# Side-chain substitutions in a nanobody directed at DNA polymerase III subunit chi

The target is DNA polymerase III subunit chi from Gammaproteobacteria.

Target sequence: MTRVTFYVLAQGAVSDRHQFACRLTEKAVNQGSKVMIATNDASETKVLDELLWQFRAESFVPHHTYGDTLESPVLLSHDGDDIQQHDLLINLRRNIPGAFSRFARLVEIVIQDPADKQLSRKHFTYFKERGYEIETHNIG

Starting nanobody, numbered sequentially along the chain: QLQLVESGGGLVQAGGSMRLSCAASGSIDFYISGWHRQAPGKQRELVAAIEGDRTYYDDSVKGRFTISRDNTKNTVYLQMNSLKVEDTAVYYCARGYYYGSWRIYWGQGTQVTVSS

Predicted complex (target, then binder):
């Protein structure tokens, strides 16, 4: 059963969520995990694609986008969810991906924007009502 | 033991060109290869990377630097054209592969000095 983690950031910008997602991804890959970052649209996918190369001074995180024929430990996807099993799903989407249960872990990242927080509460309620194990970590 | 051997650095005048090479001493097929640099007093930064058919370039080097590889020699290259004084740094080859976990090998670094 997928384990769910909510990271609650002290900052309120979408760029803060993106930066944190890159740090989580690097840590997970270094520990041998394969990661999917579920993005909302092509624009967000492009932002993450570029940010993964440059978010930290010594970063060197391999990644690809959905539809790429190359295998890598990190997949960015805004529209394709027909993958097999993955270790970690980082959900940036406003909706919970339908394939989330195929992952060992799901991560949600909460920022201090009121509309975003309301959506995060809906996701939290969704998982809680269905009996998922949920961890919450306050960052900062 | 796998080692990366960097070569091609040195002193060059601004506007000049230089090619860095990074050969691997083993038979590992690297998934990703790239070059980082560290200027005096600055943090190490990714300059260019190649992963399959995809390339990445830092904005400060786009149009001037080209990364390429020769799989038969297990070597990655950085062609640096129109060099500027601000390109002065130690350049580090980084090459990565996946075997149970993600692993990155780093070269010893090669000094590139661009004089005006």
């Amino acid at each position: 059963m997928t384990r769910v983690t909510f990271y609650v950031l002290a900052q309120g910008a979408v760029s803060d969520r993106h930066q944190f997602a890159c740090r989580l991804t690097e840590k997970a890959v270094n520990q041998g995990s394969k990661v999917m970052i579920a993005t909302n649209d092509a624009s967000e996918t492009k932002v993450l694609d570029e940010l993964l190369w440059q978010f930290r001074a010594e970063s060197f995180v391999p990644h690809h986008t959905y539809g790429d024929t190359l295998e890598s430990p990190v997949l960015l996807s805004h529209d394709g969810d027909d993958i097999q099993q993955h270790d970690l799903l980082i959900n940036l989407r406003r909706n919970i991906p339908g394939a989330f249960s195929r992952f060992a872990r799901l991560v949600e990242i909460v920022i201090q924007d009121p509309a975003d927080k309301q959506l995060s509460r809906k996701h939290f309620t969704y998982f809680k009502e269905r009996g998922y194990e949920i961890e919450t970590h306050n960052i900062g | 033991q796998l080692q990366l051997v960097e070569s091609g650095g040195g002193l060059v005048q601004a506007g000049g060109s230089m090619r860095l090479s990074c050969a691997a001493s083993g038979s590992i097929d690297f998934y990703i290869s790239g070059w980082h640099r560290q200027a005096p007093g600055k943090q190490r930064e990714l300059v260019a990377a190649i992963e399959g058919d995809r390339t990445y370039y830092d904005d400060s080097v786009k149009g001037r630097f080209t990364i390429s590889r020769d799989n038969t020699k297990n070597t990655v290259y950085l062609q640096m054209n129109s060099l500027k004084v601000e390109d002065t740094a130690v350049y580090y080859c980084a090459r990565g592969y996946y075997y149970g976990s993600w692993r990155i090998y780093w070269g010893q670094g090669t000094q590139v000095t661009v004089s005006s």

Nothing here has been tested by experiment: every structure and every effect on binding is a computed prediction.

## 1. S33D

The first candidate, S33D, places an acid in CDR1, where the serine only grazes target F60. The prediction marks it as probably a far worse binder than its parent, the starting design, which is retained.

The aspartate also grazes F60. Binder I32 gains contact with target P62, but binder R44 loses target E58, and binder E51 loses its hydrogen bond to the backbone of target H63. A charge beside a nonpolar ring is probably costly to desolvate and may disturb the surrounding fit.

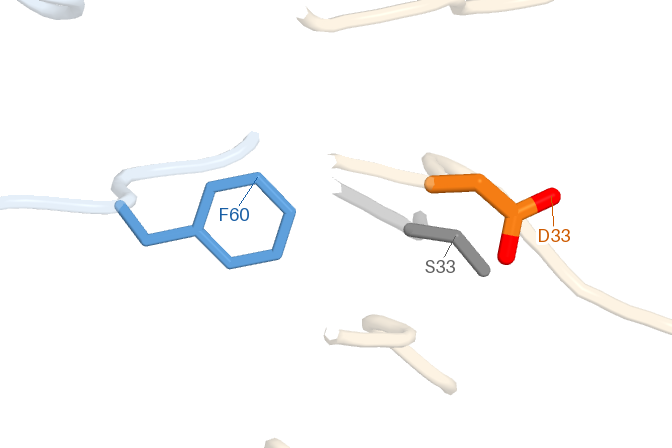
S33D beside target F60, with the old side chain in gray, the new one in orange and the target in blue. Only one of the repeated predictions is pictured each time, with dashes for its possible hydrogen bonds; some don't hold up in repeat predictions, and the text doesn't count them.

## 2. S101T

S101T adds a methyl group to a CDR3 serine in marginal contact with target G32. The mutant is expected to bind much as the parent does, and it is not adopted. Threonine makes the same faint contact, so the methyl seems to find little to engage.

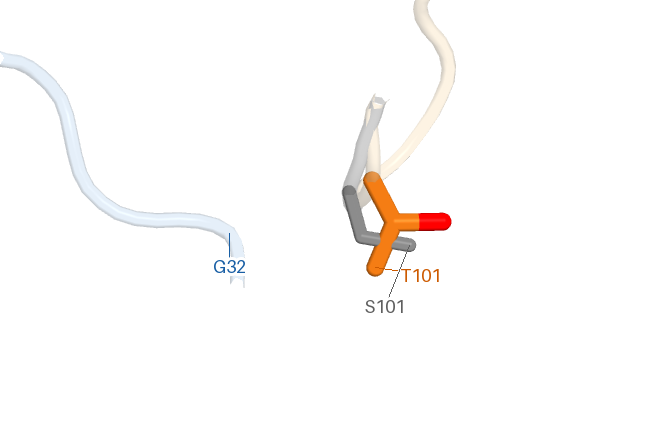
S101T near target G32.

## 3. W102I

CDR3 residue W102 rests against target V29 and P62, and W102I exchanges its indole for a smaller, branched chain. Computed against the parent, the outcome is negative for binding, so tryptophan stays.

Isoleucine reaches the same residues, and binder I32 gains contact with P62. Hydrophobicity alone therefore appears insufficient here, and a flat ring may cover the valine and proline more effectively.

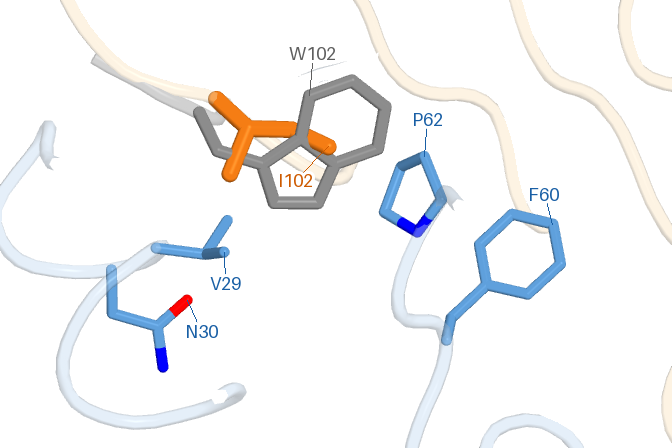
W102I with target V29, N30, F60 and P62.

## 4. W102Y

W102Y replaces the same tryptophan, lying on target V29 and P62, with a phenol. The model rates this candidate as probably a better binder, and it becomes the parent.

Tyrosine preserves the packing and adds a hydrogen bond to the backbone of target F60. Binder I32 again meets P62, but that contact also appears in the unsuccessful S33D and W102I. The likelier source of the gain is an aromatic face combined with a well-placed hydroxyl.

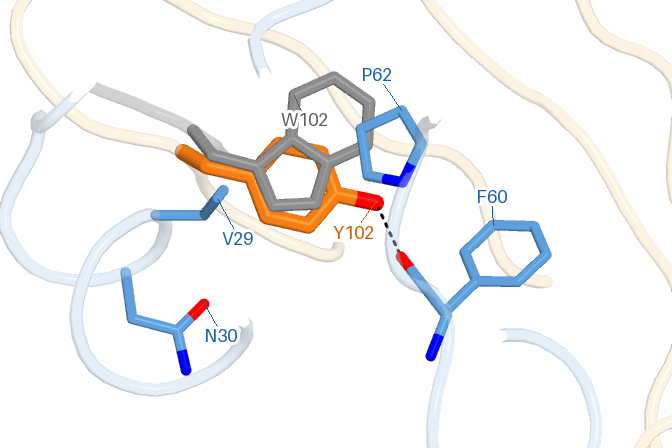
W102Y with target V29, N30, F60 and P62.

## 5. S33P

S33P introduces proline at the CDR1 serine that skims target F60. The mutant is predicted to bind far less avidly than the parent and is discarded.

No reliable bound arrangement emerges, so there are no contacts to interpret. Proline restricts the backbone and removes its amide hydrogen, which may distort the region leading from CDR1 into the framework.

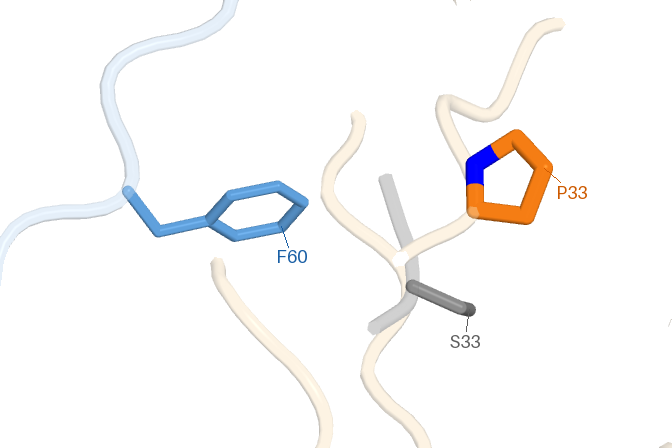
S33P beside target F60.

## 6. Y102K

Binder Y102 covers target V29 and P62 and hydrogen-bonds to the F60 backbone; Y102K substitutes a flexible, cationic chain. Relative to the parent, the computed outcome is strongly negative for binding, and tyrosine is kept.

Lysine still touches V29 and P62, but the bond to F60 disappears, as does the one from binder Y98 to the backbone of target G32. Taken with W102I, this suggests that the patch prefers a ring, and that charge against its nonpolar surface adds a penalty.

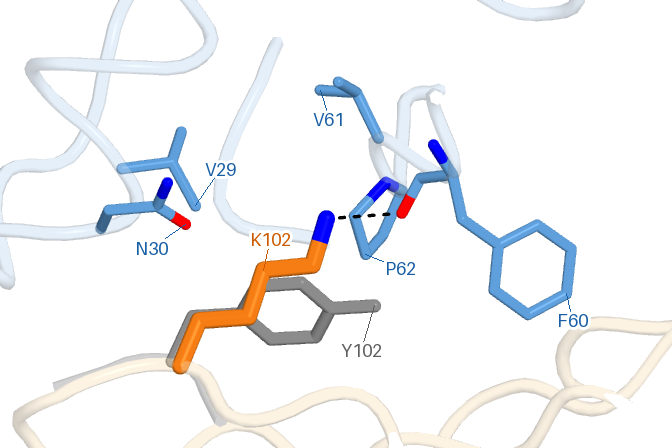
Y102K with target V29, N30, F60, V61 and P62.

## 7. A49R

In CDR2, the methyl group of A49 sits against target W53. A49R puts a long, charged side chain in its place. The prediction is of a probably much poorer binder, leaving the parent unchanged.

Arginine contacts target F60 as well as W53. However, binder E51 loses its contact with target P62 and its bond to the H63 backbone, and binder Y31 parts from target P73. Accommodating the extra bulk apparently displaces neighbouring interactions.

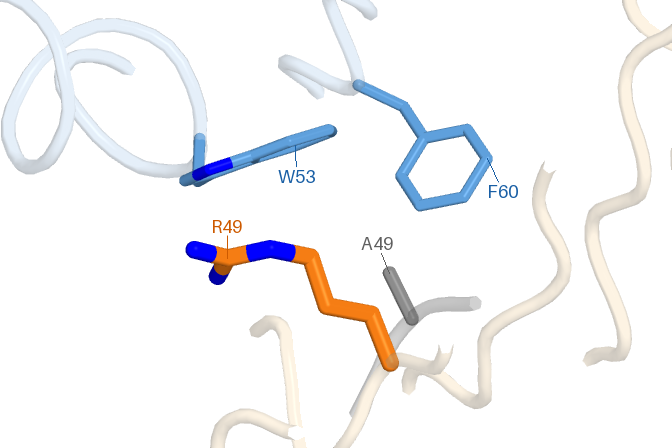
A49R with target W53 and F60.

## 8. I32V

I32V shortens a CDR1 side chain that lies among target W53, F60 and P62. According to the model, the mutant should bind about as well as the parent, which keeps its isoleucine.

Valine maintains these contacts, while binder Y102 gains packing against F60 and binder W106 against target E58. The additions bring no evident benefit, and either branched hydrophobic residue seems adequate here.

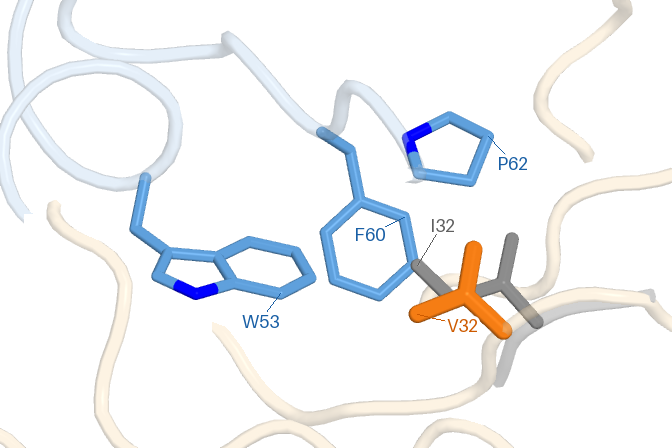
I32V among target W53, F60 and P62.

## 9. E51D

CDR2 residue E51 lies along target P62 and L70 and hydrogen-bonds to the H63 backbone. E51D keeps the charge and removes a methylene. The computed comparison with the parent is negative for binding, and the substitution is dropped.

Aspartate retains only the contact with L70. Since the charge is unchanged, reach is the probable explanation: glutamate is long enough to pass P62 and meet the target backbone.

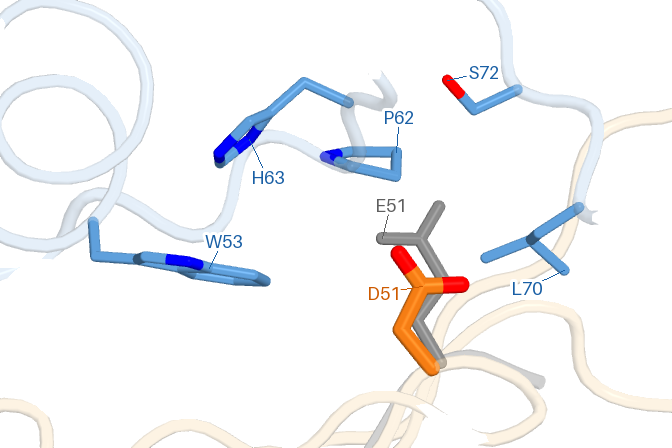
E51D with target W53, P62, H63, L70 and S72.

## 10. A49Y

A49Y installs an aromatic ring at the CDR2 alanine that touches target W53. This candidate is modelled as probably a far worse binder than the parent, so alanine remains.

The complex cannot be placed with confidence, which leaves the cause uncertain. As arginine and tyrosine differ in chemistry but are both large, lack of room is the simplest inference.

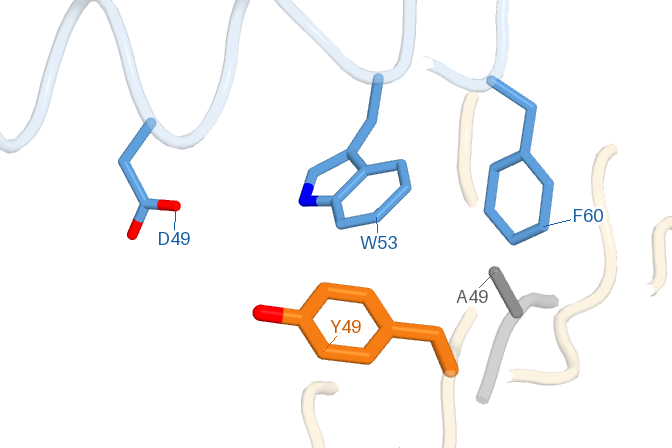
A49Y with target D49, W53 and F60.

## 11. Y31T

In the current parent, CDR1 residue Y31 contacts target P62, S72 and P73. Y31T trades its ring for a short, hydroxyl-bearing side chain. The mutant is expected to bind more avidly than the parent and replaces it, carrying Y31T+W102Y.

Threonine touches only P62. Elsewhere, binder D58 forms a hydrogen bond to target Q54, and binder Y98 meets target V29. Removing a bulky ring may allow the rest of the nanobody to settle more favorably, despite the loss of local contact.

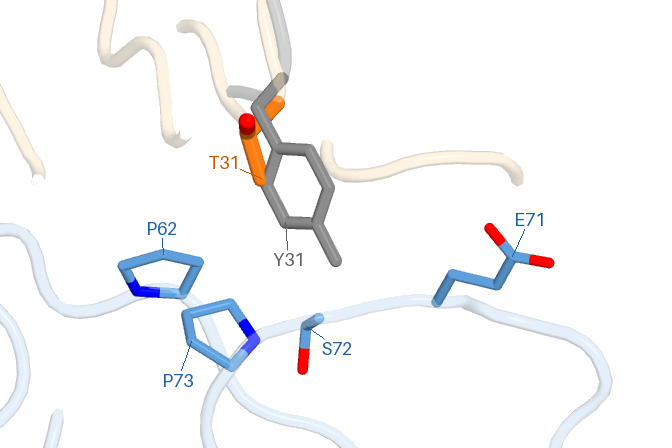
Y31T with target P62, E71, S72 and P73.

## 12. I104V

I104V trims a CDR3 isoleucine that leans on target F60. Computed against the parent, the outcome is flat for binding, and the change is not carried forward. Valine still reaches F60, suggesting that the additional carbon of isoleucine contributes little.

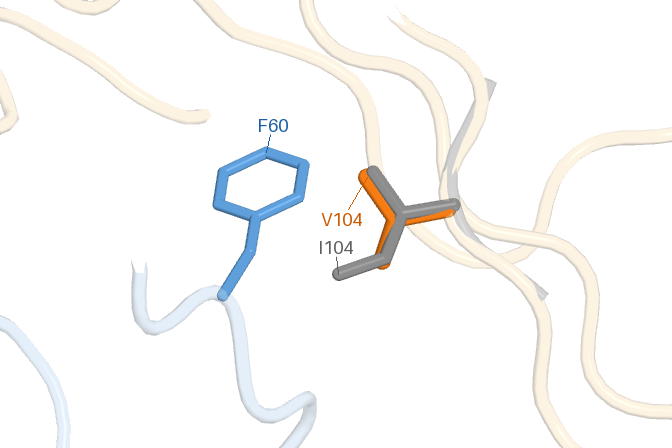
I104V beside target F60.

## 13. A94S

At the base of CDR3, A94 also abuts target F60, and A94S gives it a hydroxyl group. The prediction identifies a probably better binder, which becomes the parent.

Serine stays against F60 and forms no hydrogen bond of its own with the target. Binder H36 shifts its hydrogen bond from the backbone of target S59 to that of E58, against which it now also packs, and binder E45 meets target A57. The contacts that binder D58 and Y98 acquired with Y31T are lost. The benefit may come from a reseating of the framework on this target loop, although the contacts do not establish the cause.

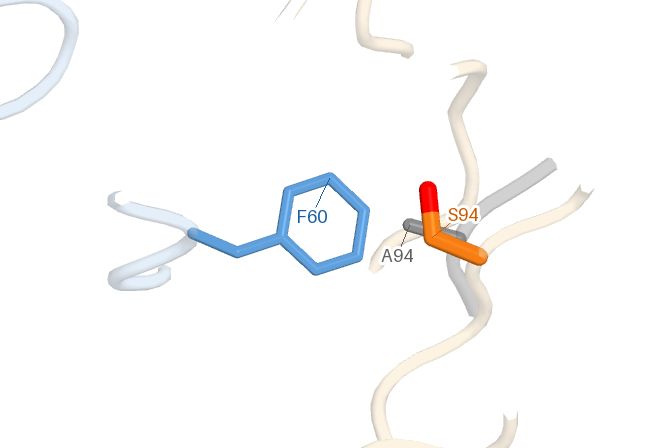
A94S beside target F60.

## 14. I32R

I32R brings a guanidinium group to the CDR1 position that meets target W53, F60 and P62. The mutant is predicted to bind much less avidly than the parent and is rejected.

Modelling yields no trustworthy complex. Given that valine is tolerated, arginine is probably too long and too polar for this hydrophobic cluster.

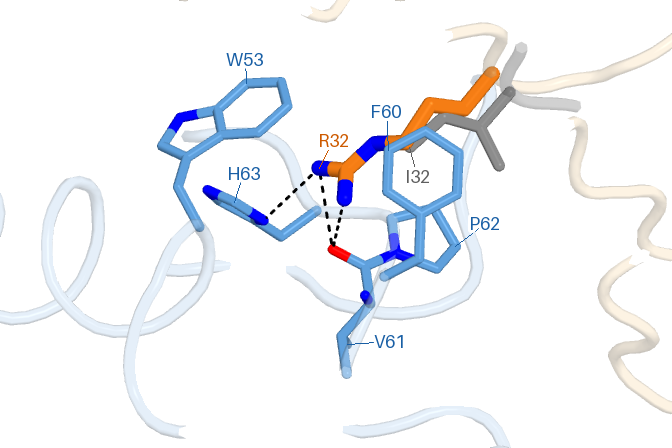
I32R with target W53, F60, V61, P62 and H63.

## 15. G100R

G100R adds a long, basic side chain to a CDR3 glycine that just brushes target G32. The computed effect on binding is neutral, and the parent stands.

Arginine likewise makes only glancing contact with G32. It probably points into solvent, where its size and charge matter little.

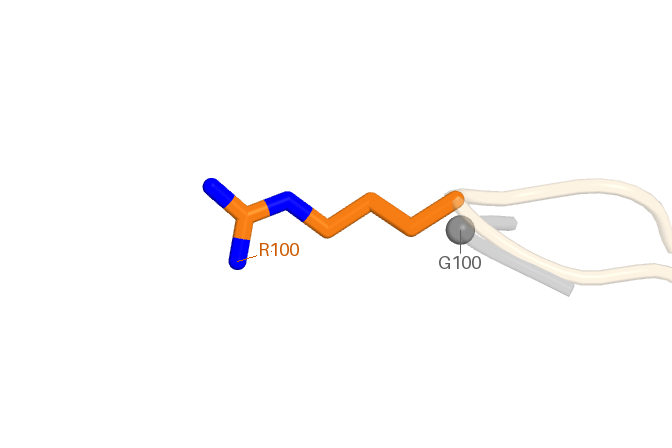
G100R, with no target residue near enough to be drawn.

## The final design and the preferences of the target

The best design is Y31T+A94S+W102Y. It is predicted to bind far better than the starting nanobody, and its interface is modelled with confidence.

Final sequence: QLQLVESGGGLVQAGGSMRLSCAASGSIDFTISGWHRQAPGKQRELVAAIEGDRTYYDDSVKGRFTISRDNTKNTVYLQMNSLKVEDTAVYYCSRGYYYGSYRIYWGQGTQVTVSS

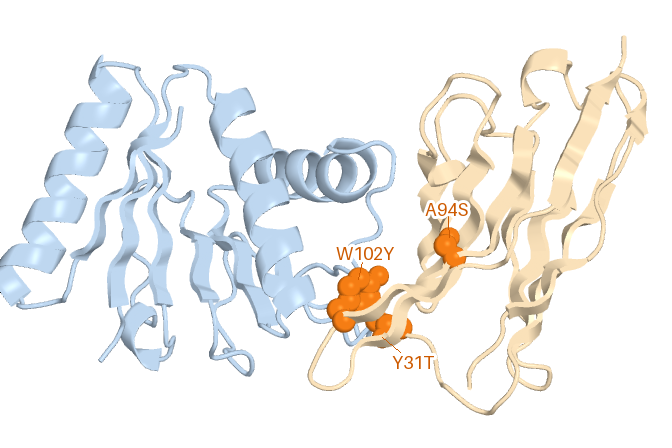
The final complex, with the target in pale blue, the binder in pale orange and the side chains of Y31T+A94S+W102Y as orange spheres.

The predictions favor a binder that covers the nonpolar surface formed by target W53, F60 and P62 without crowding it. Binder I32, L46, A49, Y56 and I104 supply much of this cover, with valine an acceptable alternative at 32 and 104. At binder position 102, tyrosine is the best residue tried, pairing a ring against target V29 and P62 with a hydrogen bond to the F60 backbone. Small side chains are favored nearby on the binder: threonine at 31, serine at 33 and 94, and alanine at 49.

Polar contacts around this core mostly engage the target backbone. Binder H36 bonds to target E58, binder Y98 to target G32, and binder E51 and R54 to target H63, with position 51 apparently needing the length of glutamate. Binder R44 and R54 form salt bridges with target E58 and D49, respectively, although no candidate tests their importance.

The predictions disfavor large residues at binder position 49, arginine at 32, aspartate or proline at 33, a shorter acid at 51 and loss of the ring at 102. The substitutions tried at the peripheral positions 100 and 101 make little computed difference.